Antibody recognition of an aromatic strand on a Nudix hydrolase domain

An exposed run of phenylalanines surrounded by charged side chains poses a double problem: a binder has to cover the rings while accommodating the charges beside them. Such a site lay on the target, a Nudix hydrolase domain-containing protein from Candidatus Woesebacteria, and the binder was an antibody Fv. All structures and binding outcomes here were predictions drawn from modelled interfaces, not measurements.

Target sequence: MGEGKTKKPLKREFSAGGVVFKRVKVLWLIIKPTGTDRWQLPKGKIDEGESSEKTAVREVEEEGGIRAKVIQKIGSEQFFFFFEGNRILKTVLFYLMEYISGNPKNHDKEVSESIFLDFNEALDKLTFKNEKEILKKAKELFERPVPSESWHLPL

Starting antibody, numbered sequentially along each chain: VH: DVQLVESGGGLVQPGGSRKLSCAASGFKFRGYWMHWVRQAPEMGLEWVAYIGYDDDNIYYGDTVKGRFTISRDNPKNTLFLQMTSLRSEDTAMYYCARAGPDGFQSMGAFDYWGQGTSVTVSS VL: NIMLTQSPSSLAVSAGERVTMSCKSTQSLYESDIKINFLAWYQQKPGQSPKLLIYWASTRYSGVPDRFTGSGSGTDFTLTINSVQPEDLAVYYCHQSSDGFTFGGGTKLEIK

Co-folded model of the target and the binder:
């Protein structure tokens, strides 16, 4: 390739988010940022010194109003944009997460709605194609056979 | 229907000031990054500035930095461009445009443009 | 700063003919991490504001006729109109968003 060296530096940003399910009537968490028509998965910047898993837990609590535990990594999405003289490549890591407690109405002020929906409703409402693909992959991971732990159940 | 309608243009003397407005309708204005782009017969199309969702994430082109101020009033669905220290080379049709189709910068495109308002800087 | 050079500056063709026009960038517009070229094409008909035709070099915007095709990568890009219609009389601009925002000088298409 040529020696075109006048482009501004590429900066890399990292975020983490969660795809949260309830197990008994299987429902999936999505949020609507305040003032938008967009529906999306809860996510945010990884704070200095914080792991991506802890970030996903924190952002789900802040934006989703609920506590959840991480089950496994789903995957990531990347996108590029120009911002304040910088070329930004943003990577968002997504985790499959199981609901523990809390009420979605306890979301923070940056979110106007937080709601659990069945898979098809959540898929239809999500605005971004990449997040729809993340949700589909989350469902596939959720539906994988659980290792046969029933042969070891204490009861 | 999506509409963007610019106003506030006209004739102004060099060194003067002018504030442009862009009234938005037919979409959730707050959900979109917004831009100003200008077009002059001799310079063609030139990007001027952008603003994020909430009067944040502001950036200016080098030719206007320090002289122009972009802002928005989300309750009123209005984008603004305050221009000061105007020069003859600022003479152009000024368009507002929204970032799209996703409302953000990641598509690298402006999917709706207003009709424009003309600014003429002349002695 | 990335500069875009469009060629030809103008051309005239008969309706039904195939048209190609070029946009060349001084720097690559390809973002390799996501495999996308940050190049868009706009159509500006006489007396109108620009309208988006194509983004990401080759993705047709919703409602744009399929006779409009964008191609190319890196520094060399092409807009093709496979069968020109009378309503395609316009100036066509390319635009980059890989580093800042820059427009080409335009290609004026006239219909004989």
């Amino acid at each position: 390739m040529g020696e075109g060296k006048t482009k501004k530096p590429l900066k890399r940003e990292f975020s983490a988010g969660g795809v949260v399910f309830k197990r008994v009537k299987v429902l999936w968490l999505i949020i609507k940022p305040t003032g938008t028509d967009r529906w999306q998965l809860p996510k945010g910047k990884i704070d200095e010194g914080e792991s991506s898993e802890k970030t996903a837990v924190r952002e789900v609590e802040e934006e989703g109003g609920i506590r959840a535990k991480v089950i496994q990594k789903i995957g990531s999405e990347q996108f590029f944009f120009f911002f304040e003289g910088n070329r930004i490549l943003k990577t968002v890591l997504f985790y499959l997460m199981e609901y523990i407690s809390g009420n979605p109405k306890n979301h923070d002020k940056e979110v106007s709605e937080s709601i659990f929906l069945d898979f098809n409703e959540a898929l239809d409402k999500l605005t971004f194609k990449n997040e729809k693909e993340i949700l589909k992959k989350a469902k596939e991971l959720f539906e994988r056979p659980v290792p046969s732990e029933s042969w070891h159940l204490p009861l | 229907d999506v509409q963007l309608v610019e106003s506030g243009g006209g004739l102004v003397q060099p060194g003067g000031s002018r504030k442009l407005s862009c009234a938005a309708s037919g979409f959730k204005f707050r959900g979109y990054w917004m831009h100003w782009v200008r077009q002059a017969p001799e310079m063609g199309l030139e990007w001027v500035a952008y603003i994020g969702y909430d009067d944040d994430n502001i950036y200016y082109g080098d030719t206007v930095k320090g002289r122009f101020t972009i802002s928005r009033d989300n309750p009123k669905n209005t984008l603004f461009l305050q221009m000061t220290s105007l020069r003859s080379e600022d003479t152009a049709m000024y368009y507002c445009a929204r970032a799209g189709p996703d409302g953000f910068q990641s598509m690298g495109a402006f999917d709706y443009w207003g009709q424009g308002t003309s600014v003429t800087v002349s002695s | 700063n990335i500069m875009l050079t469009q060629s030809p500056s103008s051309l005239a063709v008969s309706a039904g003919e195939r048209v190609t026009m070029s946009c060349k960038s001084t720097q690559s517009l390809y973002e390799s991490d996501i495999k996308i070229n940050f190049l868009a094409w706009y159509q500006q008909k006489p007396g109108q504001s620009p309208k988006l035709l194509i983004y990401w070099a080759s993705t047709r915007y919703s409602g744009v006729p399929d006779r409009f095709t964008g191609s190319g990568s890196g520094t060399d890009f092409t807009l093709t109109i496979n069968s020109v219609q009378p309503e395609d009389l316009a100036v066509y601009y390319c635009h980059q968003s890989s580093d800042g925002f820059t427009f080409g000088g335009g290609t004026k298409l006239e219909i004989k």

In the starting model, heavy-chain W33, Y59 and F104 and light-chain F38 and F101 covered the target strand from F79 to F83. Acidic light-chain residues faced target K7, K8, R12 and R87. A script chose the mutations, and each design was built on and compared with the best so far, called the baseline.

The first design changed P to G at heavy-chain position 101, a CDR-H3 residue with no steady target contact. Predicted affinity decreased relative to the baseline, and proline stayed. Glycine made no contact either, but the antibody shifted and heavy-chain S106 left target F79. The more flexible backbone may have supported the loop less well.

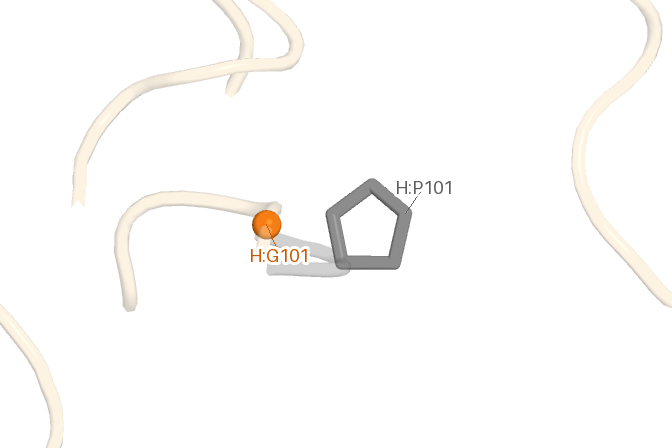
P to G at heavy-chain position 101, with the old binder laid onto the new pose; old side chains are gray, new ones orange and target residues blue, though none is close enough here. Here and below, any dashes link polar atoms that lie close in one sampled model; the description keeps to bonds found in a majority of the models.

The second design changed E to K at light-chain position 31, in CDR-L1. The glutamate had formed salt bridges with target K7 and R87 and rested against F80. In this variant, predicted recognition was far poorer than in the baseline, which was retained. The antibody could not be placed reliably, so its new contacts were unknown. A positive charge between basic target residues probably turned attraction into repulsion.

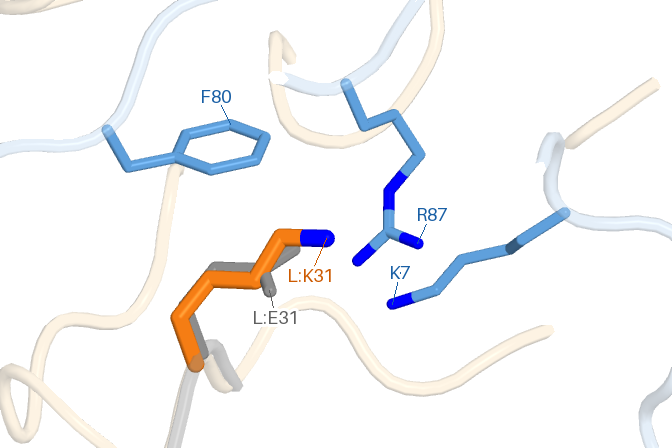
E to K at light-chain position 31, laid onto the earlier pose, with target K7, F80 and R87.

The third design changed S to D at neighbouring light-chain position 32, where serine had no lasting contact. The model indicated a stronger interface, and this design became the baseline. Aspartate also stayed clear of the target, but packing changed elsewhere: heavy-chain R30 reached target T127, heavy-chain W33 reached F81 and light-chain I34 reached L89, while some contacts with target F83 to G85 lapsed. Extra negative charge near a basic surface may have helped, although no direct contact explained the gain.

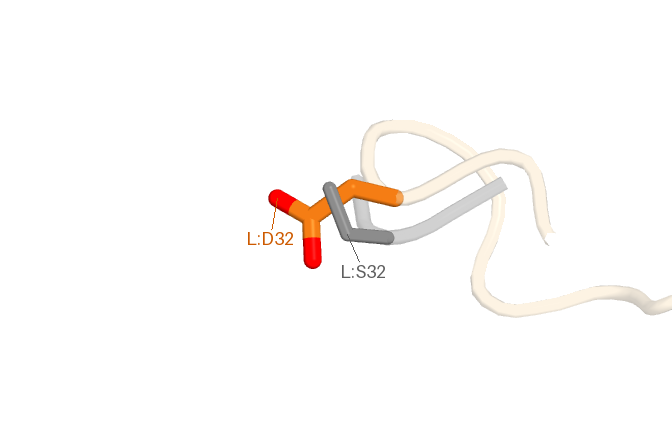
S to D at light-chain position 32, with the old binder laid onto the new pose and no target residue in range.

The fourth design changed R to S at heavy-chain position 30, in CDR-H1. Arginine had lain against target D37, R38 and T127 and hydrogen-bonded to the D37 backbone. Once serine was introduced, the antibody became a tighter predicted binder, and the mutation was kept. Serine hydrogen-bonded to D37. Heavy-chain K28 left the target D124 backbone and the like charge of K132, gaining a salt bridge with D37 and a hydrogen bond to its backbone. The small, neutral residue probably made room for this lysine while removing a positive charge beside target R38.

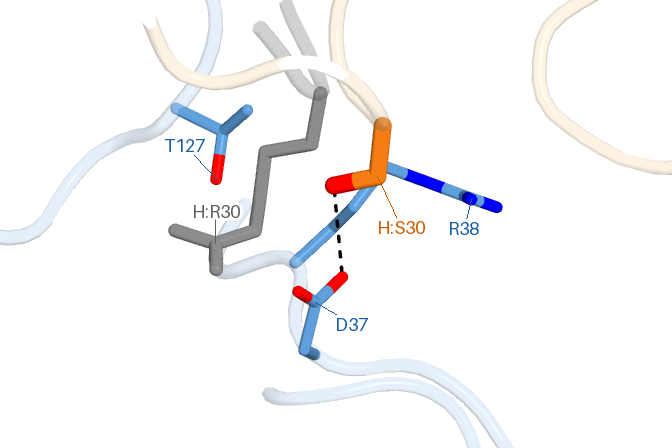
R to S at heavy-chain position 30, with target D37, R38 and T127.

The fifth design repeated P to G at heavy-chain position 101, where proline now grazed target K129. With glycine swapped in, the antibody ended up a far weaker predicted binder, and the baseline stood. Glycine had no steady contact, and the pose moved again, with heavy-chain Y50 and Y59 slipping from target F82 to G85 and E84, respectively. The effect appeared to be indirect, acting through the seating of the antibody.

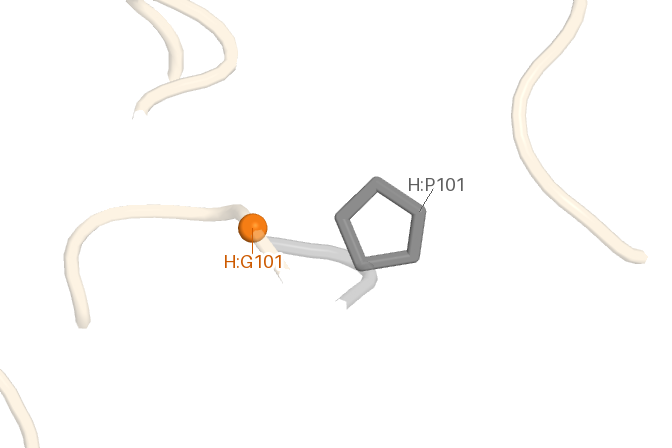
P to G at heavy-chain position 101, with no target residue near enough to draw.

The sixth design combined I to K at heavy-chain position 58 (CDR-H2), F to M at heavy-chain position 110 (CDR-H3) and T to N at light-chain position 59 (CDR-L2). None of the old residues had touched the target consistently. Predicted affinity increased, and all three mutations entered the baseline. The lysine only brushed target F83 and the others remained out of contact, so the gain could be neither explained by contacts nor assigned to one mutation.

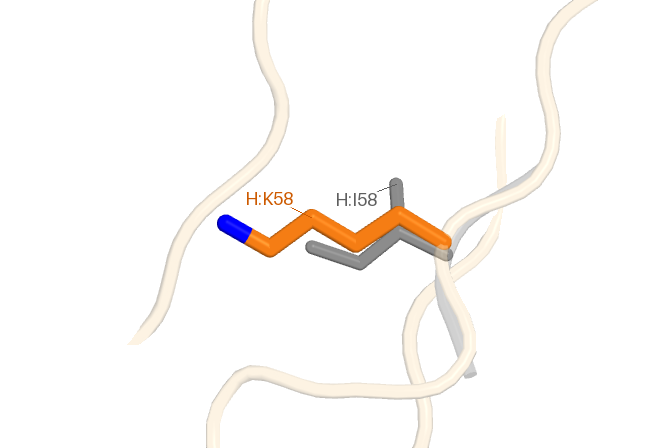
I to K at heavy-chain position 58, with no target residue near enough to draw.

The seventh design tried P to G at heavy-chain position 101 on this baseline, where proline had no steady contact. Predicted recognition was about equal to that of the baseline, and proline was retained. Glycine remained off the target. Heavy-chain D102 lost its salt bridge with target K129, while heavy-chain Y53 met R38 and light-chain I36 and W56 met L155. The cost of glycine evidently depended on the surrounding sequence, appearing only in the designs whose pose shifted.

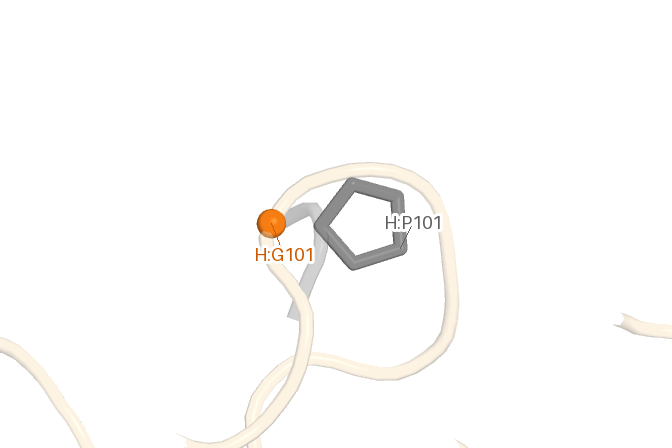
P to G at heavy-chain position 101, with no target residue in range.

The eighth design changed Q to P at heavy-chain position 105, where the CDR-H3 glutamine had rested on target F81. The model left the interface about as strong as before, and the mutation was not adopted. Proline also lay on F81, and adjacent heavy-chain S106 gained a hydrogen bond to the target F80 backbone. The glutamine amide therefore seemed dispensable for covering this ring.

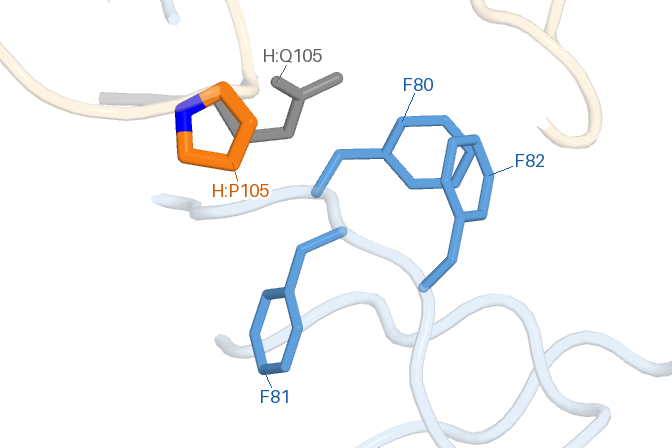
Q to P at heavy-chain position 105, with target F80, F81 and F82.

The ninth design changed F to I at heavy-chain position 104, whose ring had packed against target F79. Once isoleucine was introduced, predicted binding was neither tighter nor weaker, and phenylalanine stayed. Isoleucine covered the same residue, suggesting that hydrophobic surface mattered here more than aromaticity.

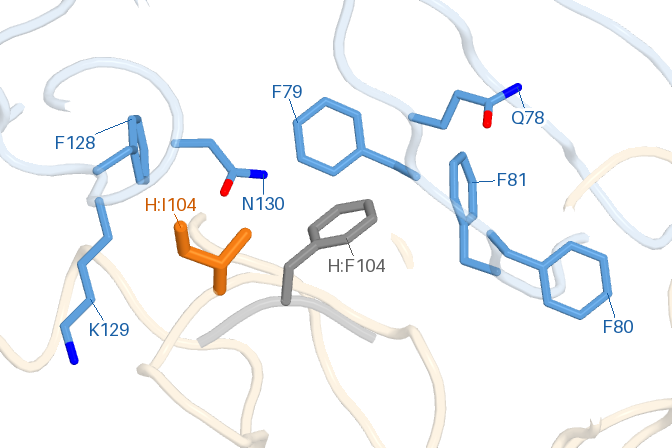
F to I at heavy-chain position 104, with target Q78 to F81 and F128 to N130.

The tenth design changed S to Y at light-chain position 98, in CDR-L3. Serine had hydrogen-bonded to target K7 and, through its backbone, to R87. Swapping in tyrosine gave a far weaker predicted binder, which was set aside. Tyrosine lay against target F80 and R87 and hydrogen-bonded to R87, but no longer held K7. That lysine also lost its bonds to light-chain S28 and E31. The large ring probably disrupted a polar network worth more than the added packing.

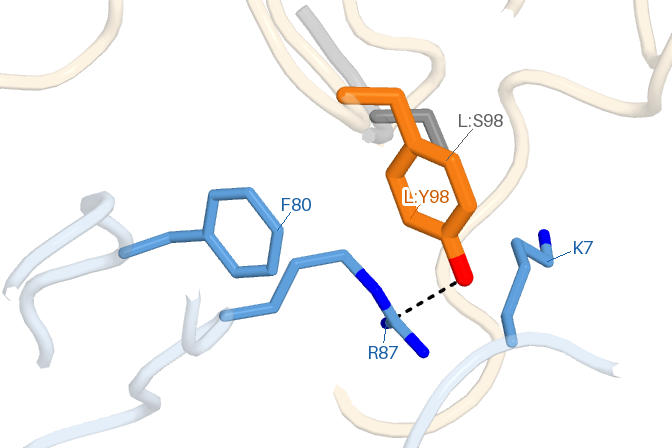
S to Y at light-chain position 98, with target K7, F80 and R87.

The eleventh design combined G to M at heavy-chain position 31, Y to H at heavy-chain position 59 and F to I at light-chain position 101. The CDR-H1 glycine had skimmed target R38, T127 and F128; both aromatic residues had covered F82, and the tyrosine had hydrogen-bonded to K8. Predicted affinity fell sharply, and the baseline was unchanged. Methionine met target T127 and isoleucine kept F82, but histidine lay against E84 and G85 instead. Heavy-chain K28 lost its salt bridge with target D37. Poorer coverage of F82 and lost polar bonds may both have contributed, though no mutation was tested alone.

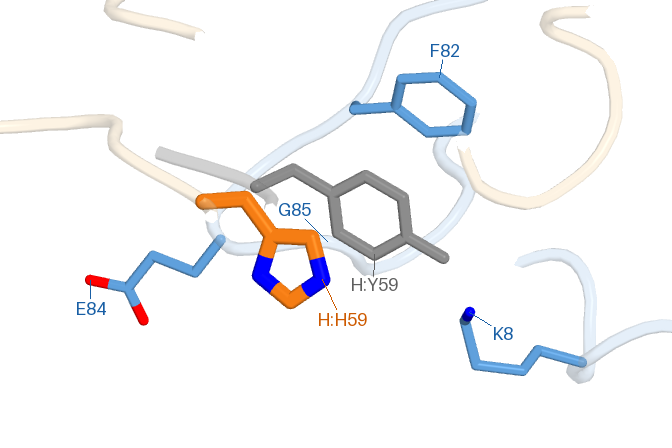
Y to H at heavy-chain position 59, with target K8, F82, E84 and G85.

The twelfth design combined K to L at heavy-chain position 58, E to F at light-chain position 31 and D to Q at light-chain position 99. The lysine had brushed target F83, and the glutamate had bridged K7 and R87. The CDR-L3 aspartate had nestled among target K7, K8 and R87, binding both the charge and the backbone of K8. Predicted recognition was far poorer, and none of the mutations was kept. In a shifted pose, leucine had no steady contact, phenylalanine lay on target L10 and glutamine scarcely reached K8. Removing both carboxylates from this basic patch was the likeliest cause.

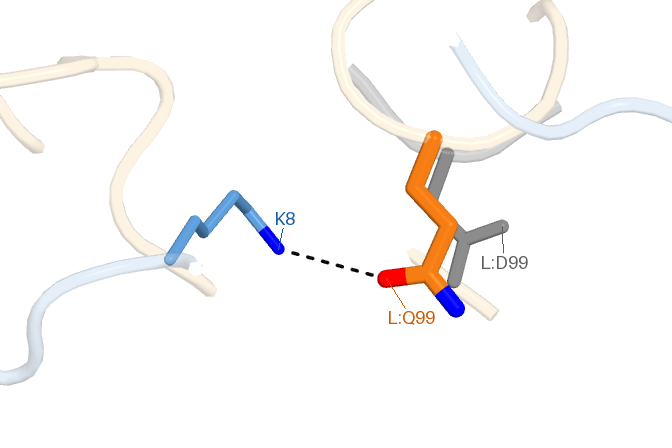
D to Q at light-chain position 99, with target K8 and the old binder laid onto the new pose.

The thirteenth design combined G to P at heavy-chain position 31, S to D at heavy-chain position 106 and S to N at light-chain position 98. Glycine had skimmed target R38, T127 and F128. The heavy-chain serine had lain against target F79 and F80, pairing backbone to backbone with F80, and the light-chain serine had held K7 and R87. The model indicated a much weaker interface, so the baseline remained. The pose shifted, with proline against target T127 and F128. Aspartate gained a salt bridge with R87 but lost the backbone pairing, and asparagine only grazed K7 and R87. The serines' hydrogen bonds may have outweighed the new charge pair, but the individual effects were not separated.

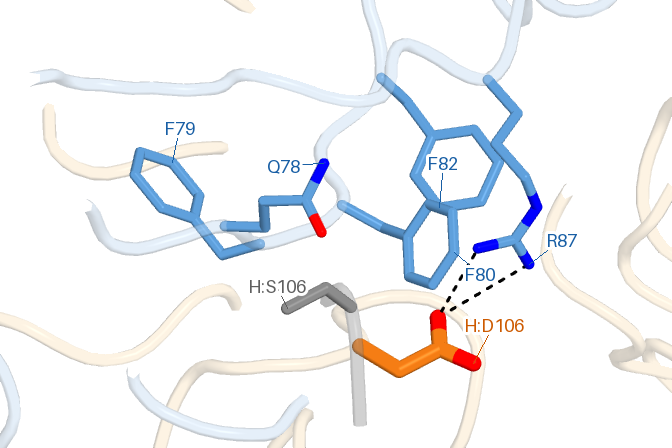
S to D at heavy-chain position 106, with target Q78, F79, F80, F82 and R87.

The fourteenth design changed only K to L at heavy-chain position 58, at the fringe of target F83. With leucine introduced, the antibody was predicted to bind about as tightly as before, and lysine stayed. Leucine made the same glancing contact, and heavy-chain Q105 gained a hydrogen bond to the target F81 backbone. This pointed to the light-chain mutations as the source of the twelfth design's loss, and suggested that the sixth design's gain did not require a positive charge here.

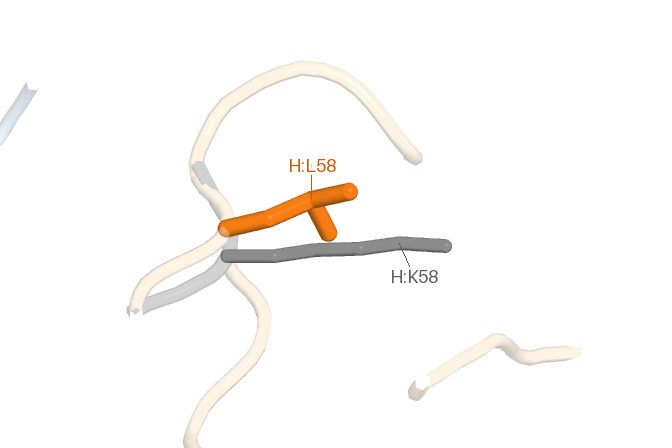
K to L at heavy-chain position 58, with no target residue in range.

The fifteenth design made three heavy-chain mutations: S to Y at position 30, Y to F at position 53 and D to T at position 102. Serine had hydrogen-bonded to target D37 and R38, tyrosine had rested on F128, and aspartate had paired with K129. With these swaps the antibody ended up a weaker predicted binder, and the baseline held. The new tyrosine packed against target D37, R38 and T127 without those hydrogen bonds, phenylalanine kept F128, and threonine merely brushed N130. Heavy-chain K28 retreated from target D37 toward K132, where it had been when arginine occupied position 30. Bulk there plausibly displaced it, although the lost K129 salt bridge could also have mattered.

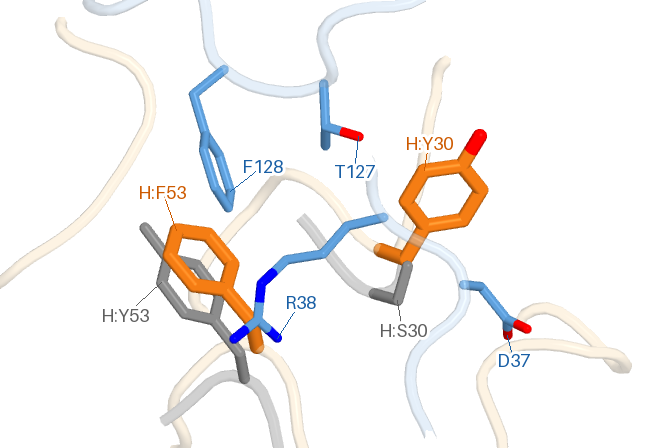
S to Y at heavy-chain position 30 and Y to F at heavy-chain position 53, with target D37, R38, T127 and F128.

The sixteenth design combined D to Q at heavy-chain position 54, Y to K at light-chain position 30 and D to N at light-chain position 99. The aspartates had formed salt bridges with target R38 and K8, respectively, and the tyrosine had lightly touched K7. Predicted affinity decreased greatly, and the mutations were discarded. Glutamine lay against target T36, lysine grazed K7, and asparagine retained only packing against R87. Neutral amides could not replace the salt bridges, and the combined shift toward positive charge probably suited this basic surface poorly.

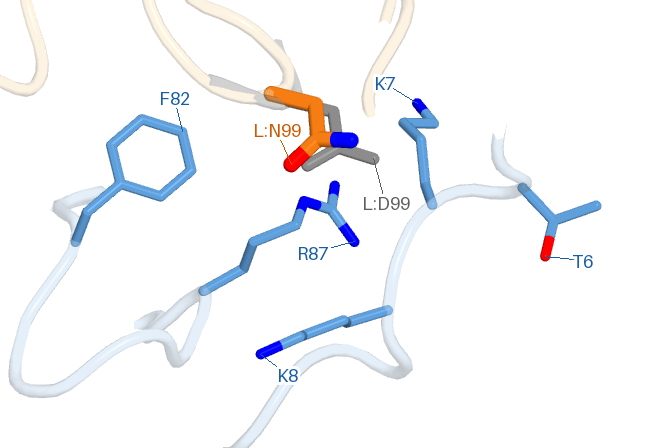
D to N at light-chain position 99, with target T6, K7, K8, F82 and R87.

The best design overall was the sixth, which had a confidently modelled interface and was predicted to bind far better than the start. Its heavy chain carried R to S at position 30, I to K at position 58 and F to M at position 110. Its light chain carried S to D at position 32 and T to N at position 59.

Final sequence: VH: DVQLVESGGGLVQPGGSRKLSCAASGFKFSGYWMHWVRQAPEMGLEWVAYIGYDDDNKYYGDTVKGRFTISRDNPKNTLFLQMTSLRSEDTAMYYCARAGPDGFQSMGAMDYWGQGTSVTVSS VL: NIMLTQSPSSLAVSAGERVTMSCKSTQSLYEDDIKINFLAWYQQKPGQSPKLLIYWASNRYSGVPDRFTGSGSGTDFTLTINSVQPEDLAVYYCHQSSDGFTFGGGTKLEIK

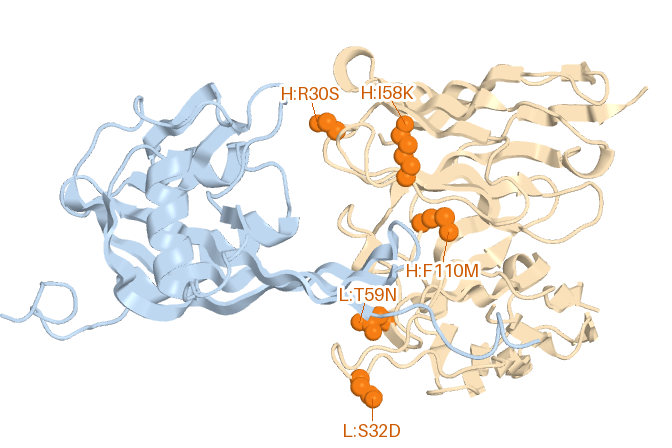
The final complex, with the target pale blue, the antibody pale orange and side chains that differ from the start as orange spheres.

The predictions favored a hydrophobic cover for target F79 to F82, supplied by heavy-chain W33, Y59 and F104 and light-chain I34, F38 and F101, with heavy-chain Y50 and S106 hydrogen-bonding to the strand's backbone. Isoleucine at heavy-chain position 104 and proline at 105 were each tolerated. Around this cover they favored carboxylates: light-chain E31 for target K7 and R87, light-chain D99 for K8, light-chain D33 for R12, and heavy-chain D54 and D102 for R38 and K129. Support for these varied, since D33 was never mutated and only E31 was mutated alone.

They also favored small polar side chains at light-chain position 98 and heavy-chain position 30, the latter leaving heavy-chain K28 free to pair with target D37. The changes to avoid were reversing or neutralizing the interface acids, crowding those serine sites with large residues, and placing glycine at heavy-chain position 101, which never improved predicted binding.